User: The target is bacterial aspartyl/glutamyl-tRNA(Asn/Gln) amidotransferase subunit B.

Target sequence: MLTASKELSEYFEAAVAAHKSPKAISNWVMGDVMRVANERAVESEPDFSDLPVSPQNLAGMVALIDDGTISGKIAKTIFDKMVETGDDARTIVEREGLIQVTDEGAIGSMIDDILAANPDKVEEFRAGKDKLLGFFVGQVMQASGGKANPQAVNKLLSEKLQG

Starting binder: SGESASEQERDINEEQKEIIESYVDFLEDKGDQVEQYMKNGDDDKDELKEILDGNLILADKTMQRAKKNPKANKEQLKRLKKLKKKFKKLKSQ

In silico complex, binder last:
Amino acid sequence: MLTASKELSEYFEAAVAAHKSPKAISNWVMGDVMRVANERAVESEPDFSDLPVSPQNLAGMVALIDDGTISGKIAKTIFDKMVETGDDARTIVEREGLIQVTDEGAIGSMIDDILAANPDKVEEFRAGKDKLLGFFVGQVMQASGGKANPQAVNKLLSEKLQG
Amino acid sequence: SGESASEQERDINEEQKEIIESYVDFLEDKGDQVEQYMKNGDDDKDELKEILDGNLILADKTMQRAKKNPKANKEQLKRLKKLKKKFKKLKSQ
């Protein structure tokens, strides 16, 4: 009992050491990791030192959720796949073709560079040439190799061009 | 308890299909916009070229995603092939 609680604490601390997201990691540990530990502990106490998802792999999955690579709605399915296969989250999402760039920092930086390179077109857009939104989106798609999410690009472009 | 392997595969395929559908819808809308620009005499070739180059890159990436599950994405693959042909034709004008 005290040993299981200590092992749970050690699992949590190892995951946070790998990715500094203690609230999200705590939620996953107390929810889905605990569920898996209990399911495996058929006539015994849960053993957090021998789970199919390591604290490092949990942290890696949470990092992908935090940066938007994994959507919230698919996160539990990816976790369950990690339990079943032993693969890390990135391997699963790459294999399944689920990778997108939705990170506002990364997309925003690309947009800033593109707008700075095209000041005359920015002026024309702000004067009413709405068609130039498509020009800017096209440049972001080229810069990102088609990985940037187009709805996120539209949203961030619109926000940055209004100012 | 967690999801079965069949439920996991279905959920993953649905997420993948939603991503693909949103990109295909976006590309179809952009294709219609370029056709409208050209019909209206809005013929700035540099601007149209940049739009179409971006659309082709996105179409290629979207096809790569769709080919990971070609049976489930059969209709989207047909739409993407049409879109690529359309963008290449518009770019050559």
């Amino acid at each position: 009992m005290l040993t299981a609680s200590k092992e749970l604490s050690e699992y949590f601390e190892a995951a946070v050491a790998a990715h500094k997201s203690p609230k999200a990691i705590s939620n996953w540990v107390m929810g889905d990791v605990m569920r898996v530990a209990n399911e495996r502990a058929v006539e015994s106490e849960p053993d957090f030192s021998d789970l199919p998802v390591s604290p490092q792999n949990l942290a890696g999955m949470v990092a992908l959720i935090d940066d938007g690579t994994i959507s919230g709605k698919i996160a539990k399915t990816i976790f369950d796949k990690m339990v079943e296969t032993g693969d890390d989250a990135r391997t699963i999402v790459e294999r399944e073709g689920l990778i997108q760039v939705t990170d506002e920092g990364a997309i925003g930086s690309m947009i800033d560079d593109i707008l700075a390179a095209n000041p005359d077109k920015v002026e024309e857009f702000r004067a009413g040439k709405d068609k130039l939104l498509g020009f800017f989106v096209g440049q972001v798609m080229q810069a990102s190799g088609g990985k940037a999410n187009p709805q996120a690009v539209n949203k961030l472009l619109s926000e940055k061009l209004q100012g | 308890s967690g999801e079965s392997a069949s439920e996991q595969e279905r959920d993953i395929n649905e997420e993948q299909k939603e991503i693909i559908e949103s990109y295909v819808d976006f590309l179809e809308d952009k294709g219609d916009q370029v056709e409208q620009y050209m019909k209206n005499g809005d013929d700035d070739k540099d601007e149209l070229k940049e739009i179409l180059d971006g659309n082709l890159i996105l179409a290629d990436k979207t096809m790569q995603r769709a080919k990971k599950n070609p049976k489930a994405n059969k209709e989207q693959l047909k739409r993407l092939k049409k879109l690529k042909k359309k963008f290449k034709k518009l770019k050559s004008q």

All structures and effects discussed here are computed predictions, not measurements.

Before I order Ile57Lys with Lys61Leu, tell me: do they hurt binding?

Reply: No, they are predicted to help, and this design becomes the parent sequence. In the binder's second helix, Lys57 keeps isoleucine's contact with target Gln142 but loses Gly145. Leu61 shifts from target Gly146 to Gly145, where exposed backbone may suit an uncharged side chain. Binder Asp44 also gains a salt bridge to target Lys129.

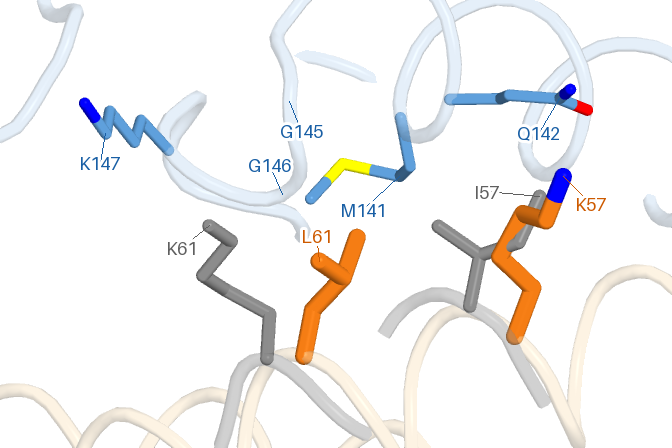
Ile57Lys and Lys61Leu near target Gln142, Gly145 and Gly146, with old side chains gray, new ones orange and target residues blue. Here and below, any dashes link polar atoms that lie close in one sampled model; the text follows the consensus of the predictions, so the two can differ.

User: Following Gly2Glu and Gln8Glu, how does the design compare with the parent sequence?

Reply: It is predicted to bind comparably, so the parent stays. Loop position 2 has little contact either way. In the first helix, Glu8 still touches target Thr77 but trades a hydrogen bond to Glu84 for like charges near Asp80 and Glu84. Binder Glu3 loses its hydrogen bonds, along with its own unfavorable approach to target Asp80.

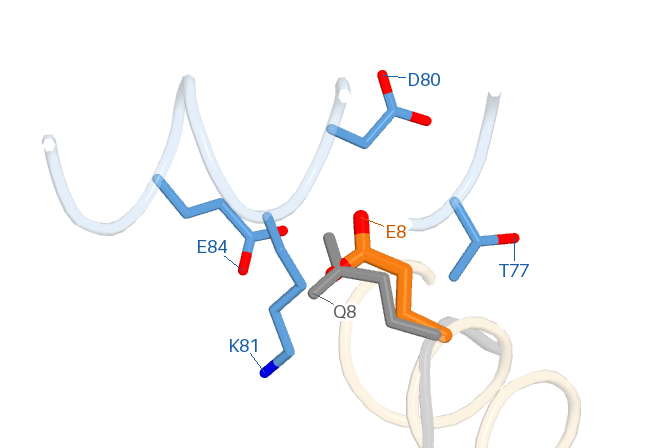
Gln8Glu beside target Thr77, Asp80 and Glu84.

User: Evaluate the effect of Gln16His and Tyr37Lys on affinity.

Reply: Predicted affinity falls sharply. In the first helix, His16 rests on target Gly97, giving up glutamine's hydrogen bond to the Glu96 backbone. Lys37 still meets target Lys131, but puts a positive charge where an aromatic ring was, and binder Asp42 stops packing there. Repulsion is a plausible cause, though neither substitution is tested alone.

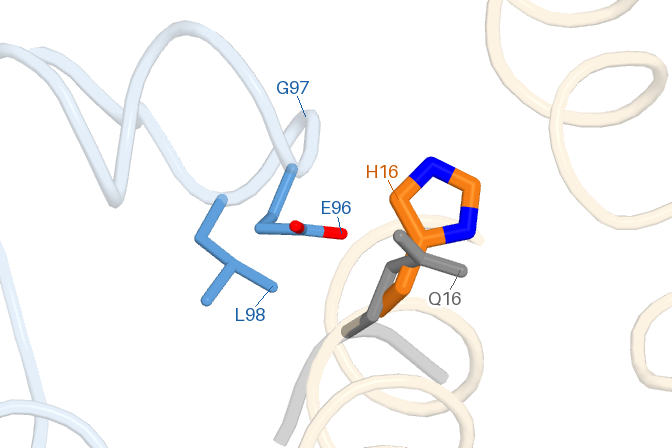
Gln16His beside target Glu96, Gly97 and Leu98.

User: Briefly: Ile12Phe, Ile19Thr, Ser22His and Tyr23Leu, and binding?

Reply: They greatly impair predicted binding. Along the first helix, Phe12 adds target Leu98 to its contacts, while the smaller Thr19 loses it. His22 gives up serine's backbone hydrogen bond to target Gln151. Leu23 keeps only target Pro150, losing tyrosine's hydrogen bonds to the backbone from Gly146 to Ala148. That lost network may matter most.

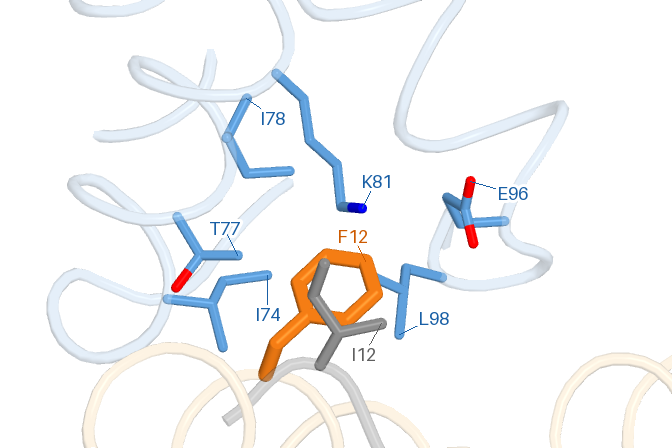
Ile12Phe among target Thr77, Lys81, Glu96 and Leu98.

User: Claim: the Tyr23Glu, Asp42Lys variant binds better than the parent sequence. Agree or disagree?

Reply: Disagree; it is predicted to bind far worse. Like leucine, Glu23 retains only target Pro150, suggesting that tyrosine's reach and hydroxyl both count. Reversing the charge at loop position 42 removes its salt bridge to target Lys131. Binder Asp43 takes over that pairing, but two other salt bridges to target Lys129 and Lys131 disappear.

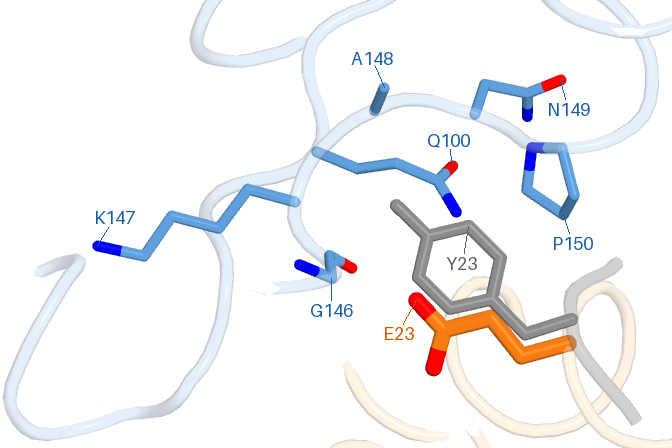
Tyr23Glu beside the target stretch from Gly146 to Pro150.

User: Would ordering Ile19Trp with Arg65Gln cost me binding?

Reply: Yes, predicted binding suffers badly. The bulky Trp19 leaves target Leu98 for Ile99 and Asn149, keeping Gln100. In the second helix, Arg65 donates hydrogen bonds to the backbone of target Gly97 and Ile99, which the shorter Gln65 does not reproduce. Either change could loosen the hold on this target loop.

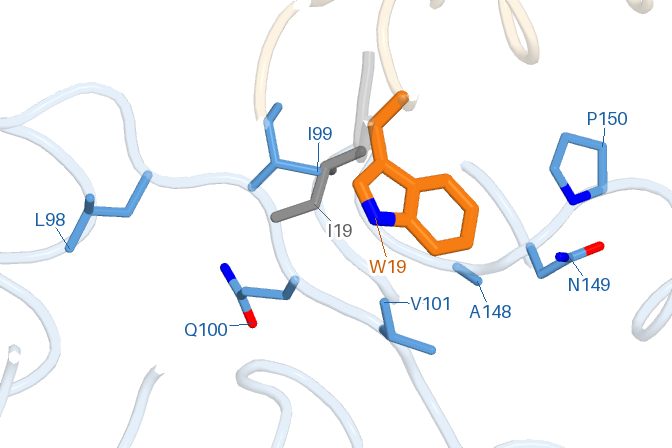
Ile19Trp near target Leu98, Ile99, Gln100 and Asn149.

User: With Glu3Ser, Phe26Thr, Glu50Gln and Arg65His, how does binding compare?

Reply: It is predicted to be far worse, and the binder has no reliable placement, so the new contacts are unknown. In the parent, Glu3 hydrogen-bonds to target Thr77, Phe26 covers Val137 and Pro150, Glu50 pairs with Lys121, and Arg65 holds the loop backbone. Removing a hydrophobic anchor and several polar links together is probably too much.

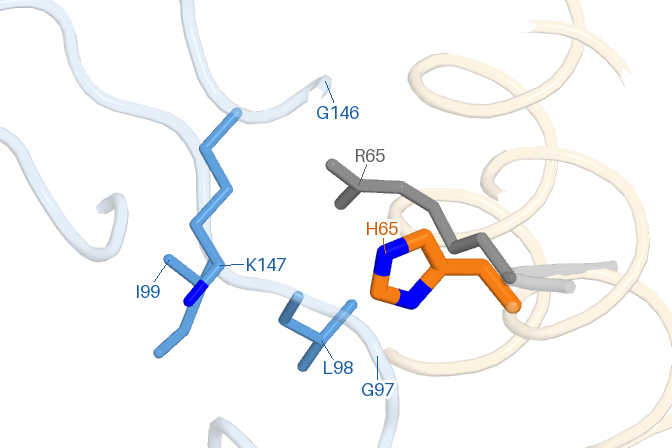
Arg65His beside target Gly97, Leu98 and Ile99.

User: What do Leu48Lys and Leu58Lys do to affinity?

Reply: Predicted affinity drops steeply, again without a trustworthy pose. Both sit in the second helix, where Leu48 only grazes target Lys131 and Leu58 lies against Met141. Lysine at 58 would bring a charge to a hydrophobic patch, and lysine at 48 might disturb the binder's own fold.

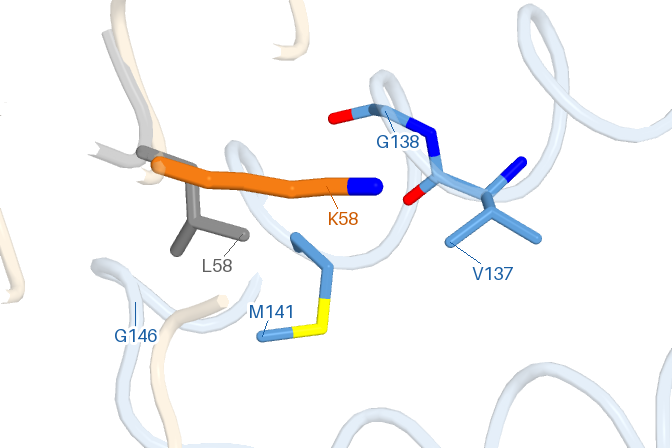
Leu58Lys, laid onto the parent's pose, near target Val137 and Met141.

User: In short: Gln8Ser, Phe26Tyr, Leu58Trp and Lys68Ile?

Reply: They have no real effect on predicted binding, so the parent stays. Tyr26 keeps phenylalanine's contacts and adds a hydrogen bond to target Asn154, while Trp58 extends from Met141 to Val137 and Pro150. Ser8 nearly loses target Thr77, and Ile68 moves from Gly97 to Glu96. Gains and losses may cancel, but aromatics appear to fit at 26 and 58.

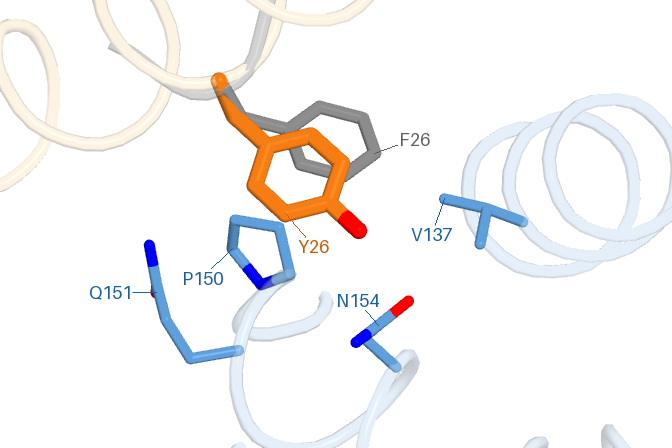
Phe26Tyr near target Val137, Pro150 and Asn154.

User: Claim: Glu47Leu with Asn69His improves on the parent sequence. Do you agree?

Reply: Agree, it is predicted to bind better, and it becomes the parent. In the second helix, Glu47 pairs with target Lys129 and Lys131 but also sits near the acidic Glu124. Leucine gives up those salt bridges, escapes the repulsion and packs against target Lys131 and Leu132. Loop residue 69, previously without a stable contact, now hydrogen-bonds to target Glu96 through both backbone and side chain. Either could explain the gain.

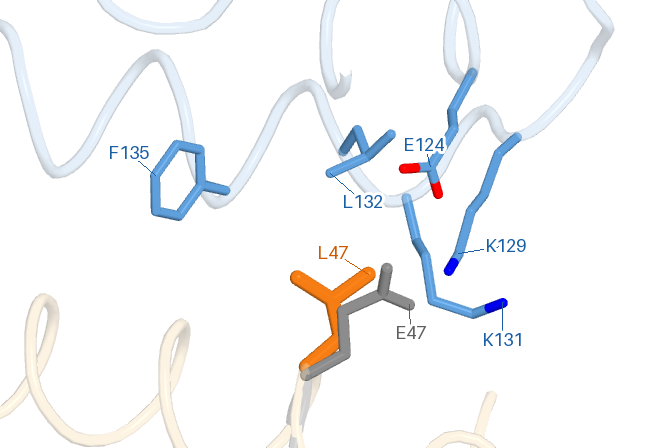
Glu47Leu among target Glu124, Lys129, Lys131 and Leu132.

User: Before I order Ser22Glu and Lys30Tyr, do they hurt binding?

Reply: No, they are predicted to be essentially neutral, and the parent stays. In the first helix, position 22 exchanges a hydrogen bond to target Gln151 for one to Asn149. Lys30 hardly reaches the target, whereas Tyr30 lies on its Gly134 and Val137. The contacts do not explain why this added packing brings no benefit.

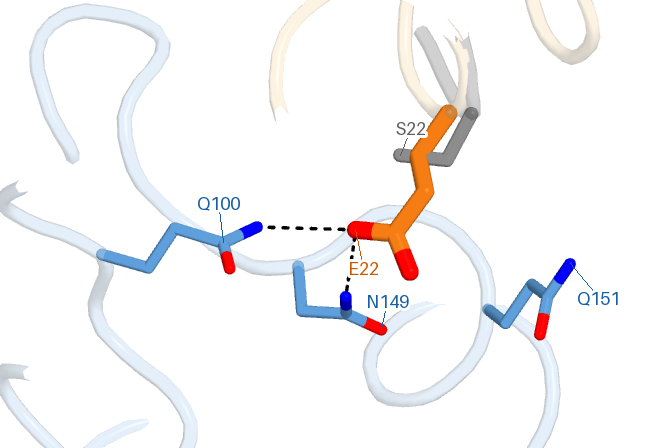
Ser22Glu near target Asn149 and Gln151.

User: Following Gly2Glu, Glu18Asp, Leu61Tyr and Lys68Met, how does the design compare?

Reply: Predicted binding is comparable, so the parent is unchanged. Glu2 makes no lasting contact, the shorter Asp18 loses the salt bridge to target Lys73, and Met68 loses a hydrogen bond to the Glu94 backbone. Tyr61 sits more fully on target Gly145 and Gly146 than leucine does. That may compensate, or those polar links may contribute little.

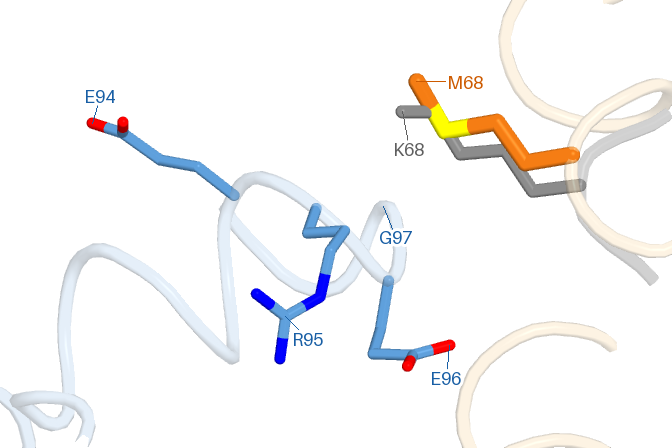
Lys68Met beside the target stretch from Glu94 to Gly97.

User: Evaluate Gly2Glu, Glu3Gly, Glu15Ala and Lys68Ile for affinity.

Reply: There is no discernible effect on predicted affinity, and the parent stays. Positions 2 and 3 end up free of the target. In the first helix, Ala15 keeps target Ile74 but loses glutamate's links to Ser71, Lys73 and Leu98. Ile68 trades target Glu94 and Gly97 for Glu96. These contacts appear dispensable, perhaps because exposed polar groups are equally well satisfied by water.

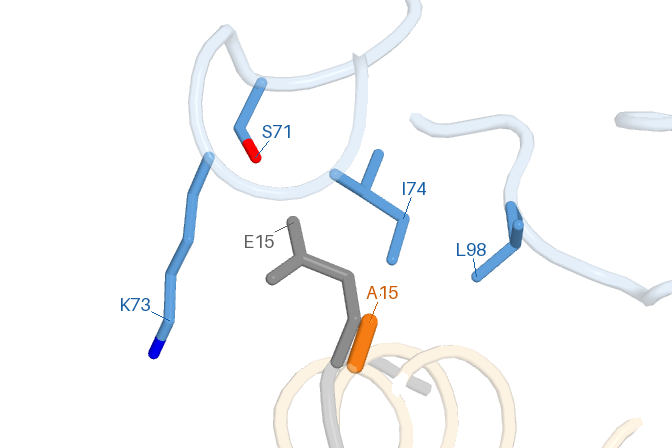
Glu15Ala near target Ser71, Lys73, Ile74 and Leu98.

User: Briefly: Ile12Lys, Ile19Gln, Phe26Gln and Lys57Gln, and binding?

Reply: They severely impair predicted binding, leaving no dependable pose. Ile12, Ile19 and Phe26 form a hydrophobic stripe along the first helix, meeting target Thr77, Leu98 and Val137 respectively, among others. Making all three polar probably removes much of the drive to bury this face. Lys57 only brushes target Gln142, so it is a less likely cause.

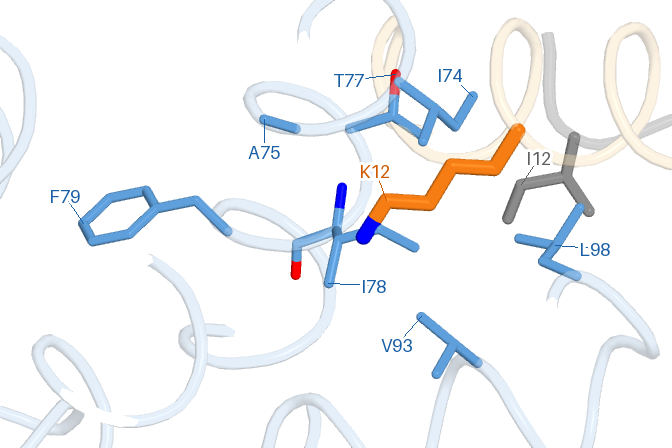
Ile12Lys, laid onto the parent's pose, near target Ile74, Thr77 and Leu98.

User: Claim: Gly2Glu, Ala5Pro, Gln64Lys and Lys86Arg make a better binder. Agree or disagree?

Reply: Disagree; predicted binding is about equal, and the parent stays. Gly2 only skims the target, and Glu2 has no stable contact. Positions 5, 64 and 86, one in each helix, make no steady contact before or after, which fits the lack of change.

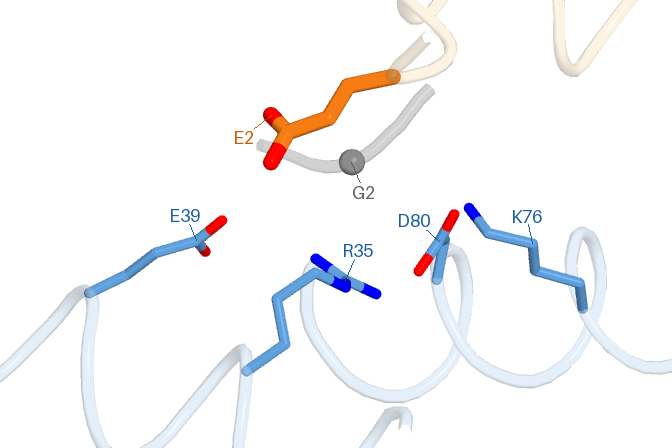
Gly2Glu near target Arg35, Glu39, Lys76 and Asp80.

User: If I order Glu15Ala, Gln16Asn, Ser22Glu and Leu58Phe, does binding suffer?

Reply: No, it is predicted to improve, and this becomes the parent. Ala15 again keeps only target Ile74, and Glu22 again bonds to Asn149. Where Gln16 simply rests on the target loop, Asn16 hydrogen-bonds to the backbone of Glu96 and Gly97. Phe58 keeps target Met141 and adds Gly146. Since Ala15 and Glu22 also appear in neutral designs, Asn16 and Phe58 are the likelier contributors, though neither is isolated.

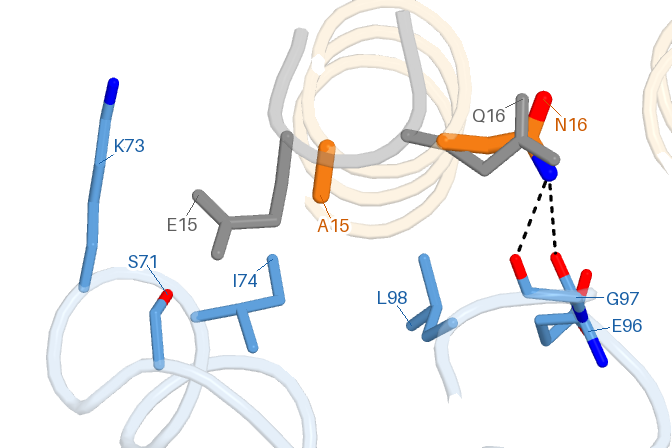
Glu15Ala and Gln16Asn near target Ile74, Glu96 and Gly97.

User: After Gln8Lys and Ala15Trp, how does the design compare with the parent sequence?

Reply: It is predicted to bind worse. Lys8 loses glutamine's contact with target Thr77. Trp15 spreads from target Ile74 to Lys73 and Thr77, hydrogen-bonding to the latter, while binder Glu3 loses its hydrogen bonds. The large ring may crowd a site that accepts alanine or glutamate, but the contacts do not settle the cause.

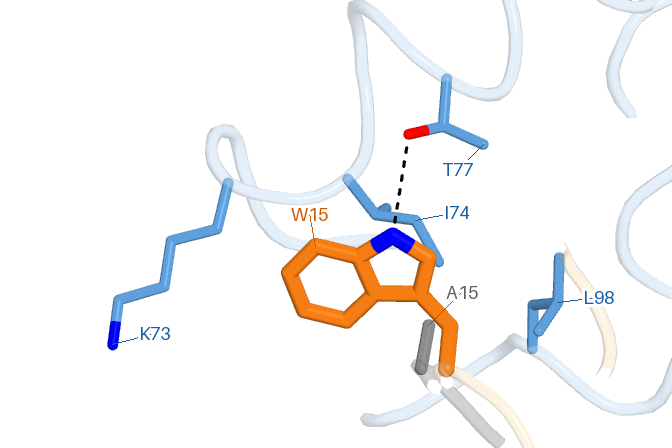
Ala15Trp against target Lys73, Ile74 and Thr77.

User: Which design is best overall, and what does this target want?

Reply: The best carries Glu15Ala, Gln16Asn, Ser22Glu, Glu47Leu, Ile57Lys, Leu58Phe, Lys61Leu and Asn69His. It is predicted to bind far better than the starting binder, with a confidently modelled interface.

Final sequence: SGESASEQERDINEANKEIIEEYVDFLEDKGDQVEQYMKNGDDDKDLLKEILDGNLKFADLTMQRAKKHPKANKEQLKRLKKLKKKFKKLKSQ

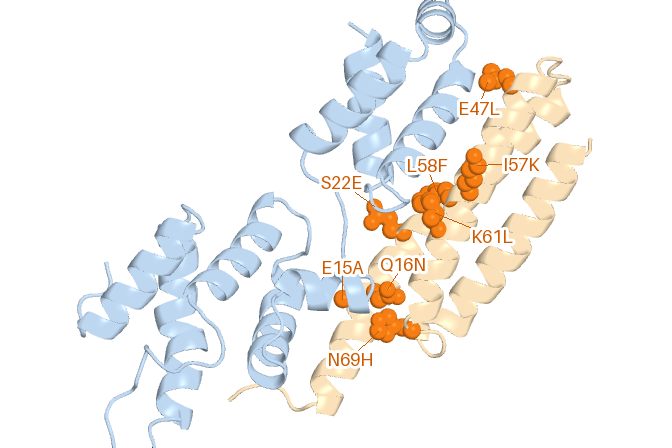
The final complex, with the target pale blue, the binder pale orange and side chains that differ from the start as orange spheres.

Because the substitutions come in groups, each position's role is an inference. The predictions favor a hydrophobic stripe on the first helix: Ile12 against target Thr77, Ile19 against Leu98, and an aromatic at 26 over Val137 and Pro150. On the second helix, they favor Leu47 and Ile51 around target Phe135, and a large hydrophobic residue at 58 on Met141.

The target's loops call for hydrogen bond donors: Tyr23 for the backbone of Lys147 and Ala148, and Asn16, Arg65 and His69 for the stretch from Glu96 to Ile99. Acidic residues at binder positions 42, 44 and 50 complement target Lys131, Lys129 and Lys121, while the binder's N-terminus and position 68 tolerate change.

The predictions argue against polar replacements in the hydrophobic stripe, lysine at 58, positive charges facing target Lys131, tryptophan at 15 or 19, and giving up Tyr23 or Arg65.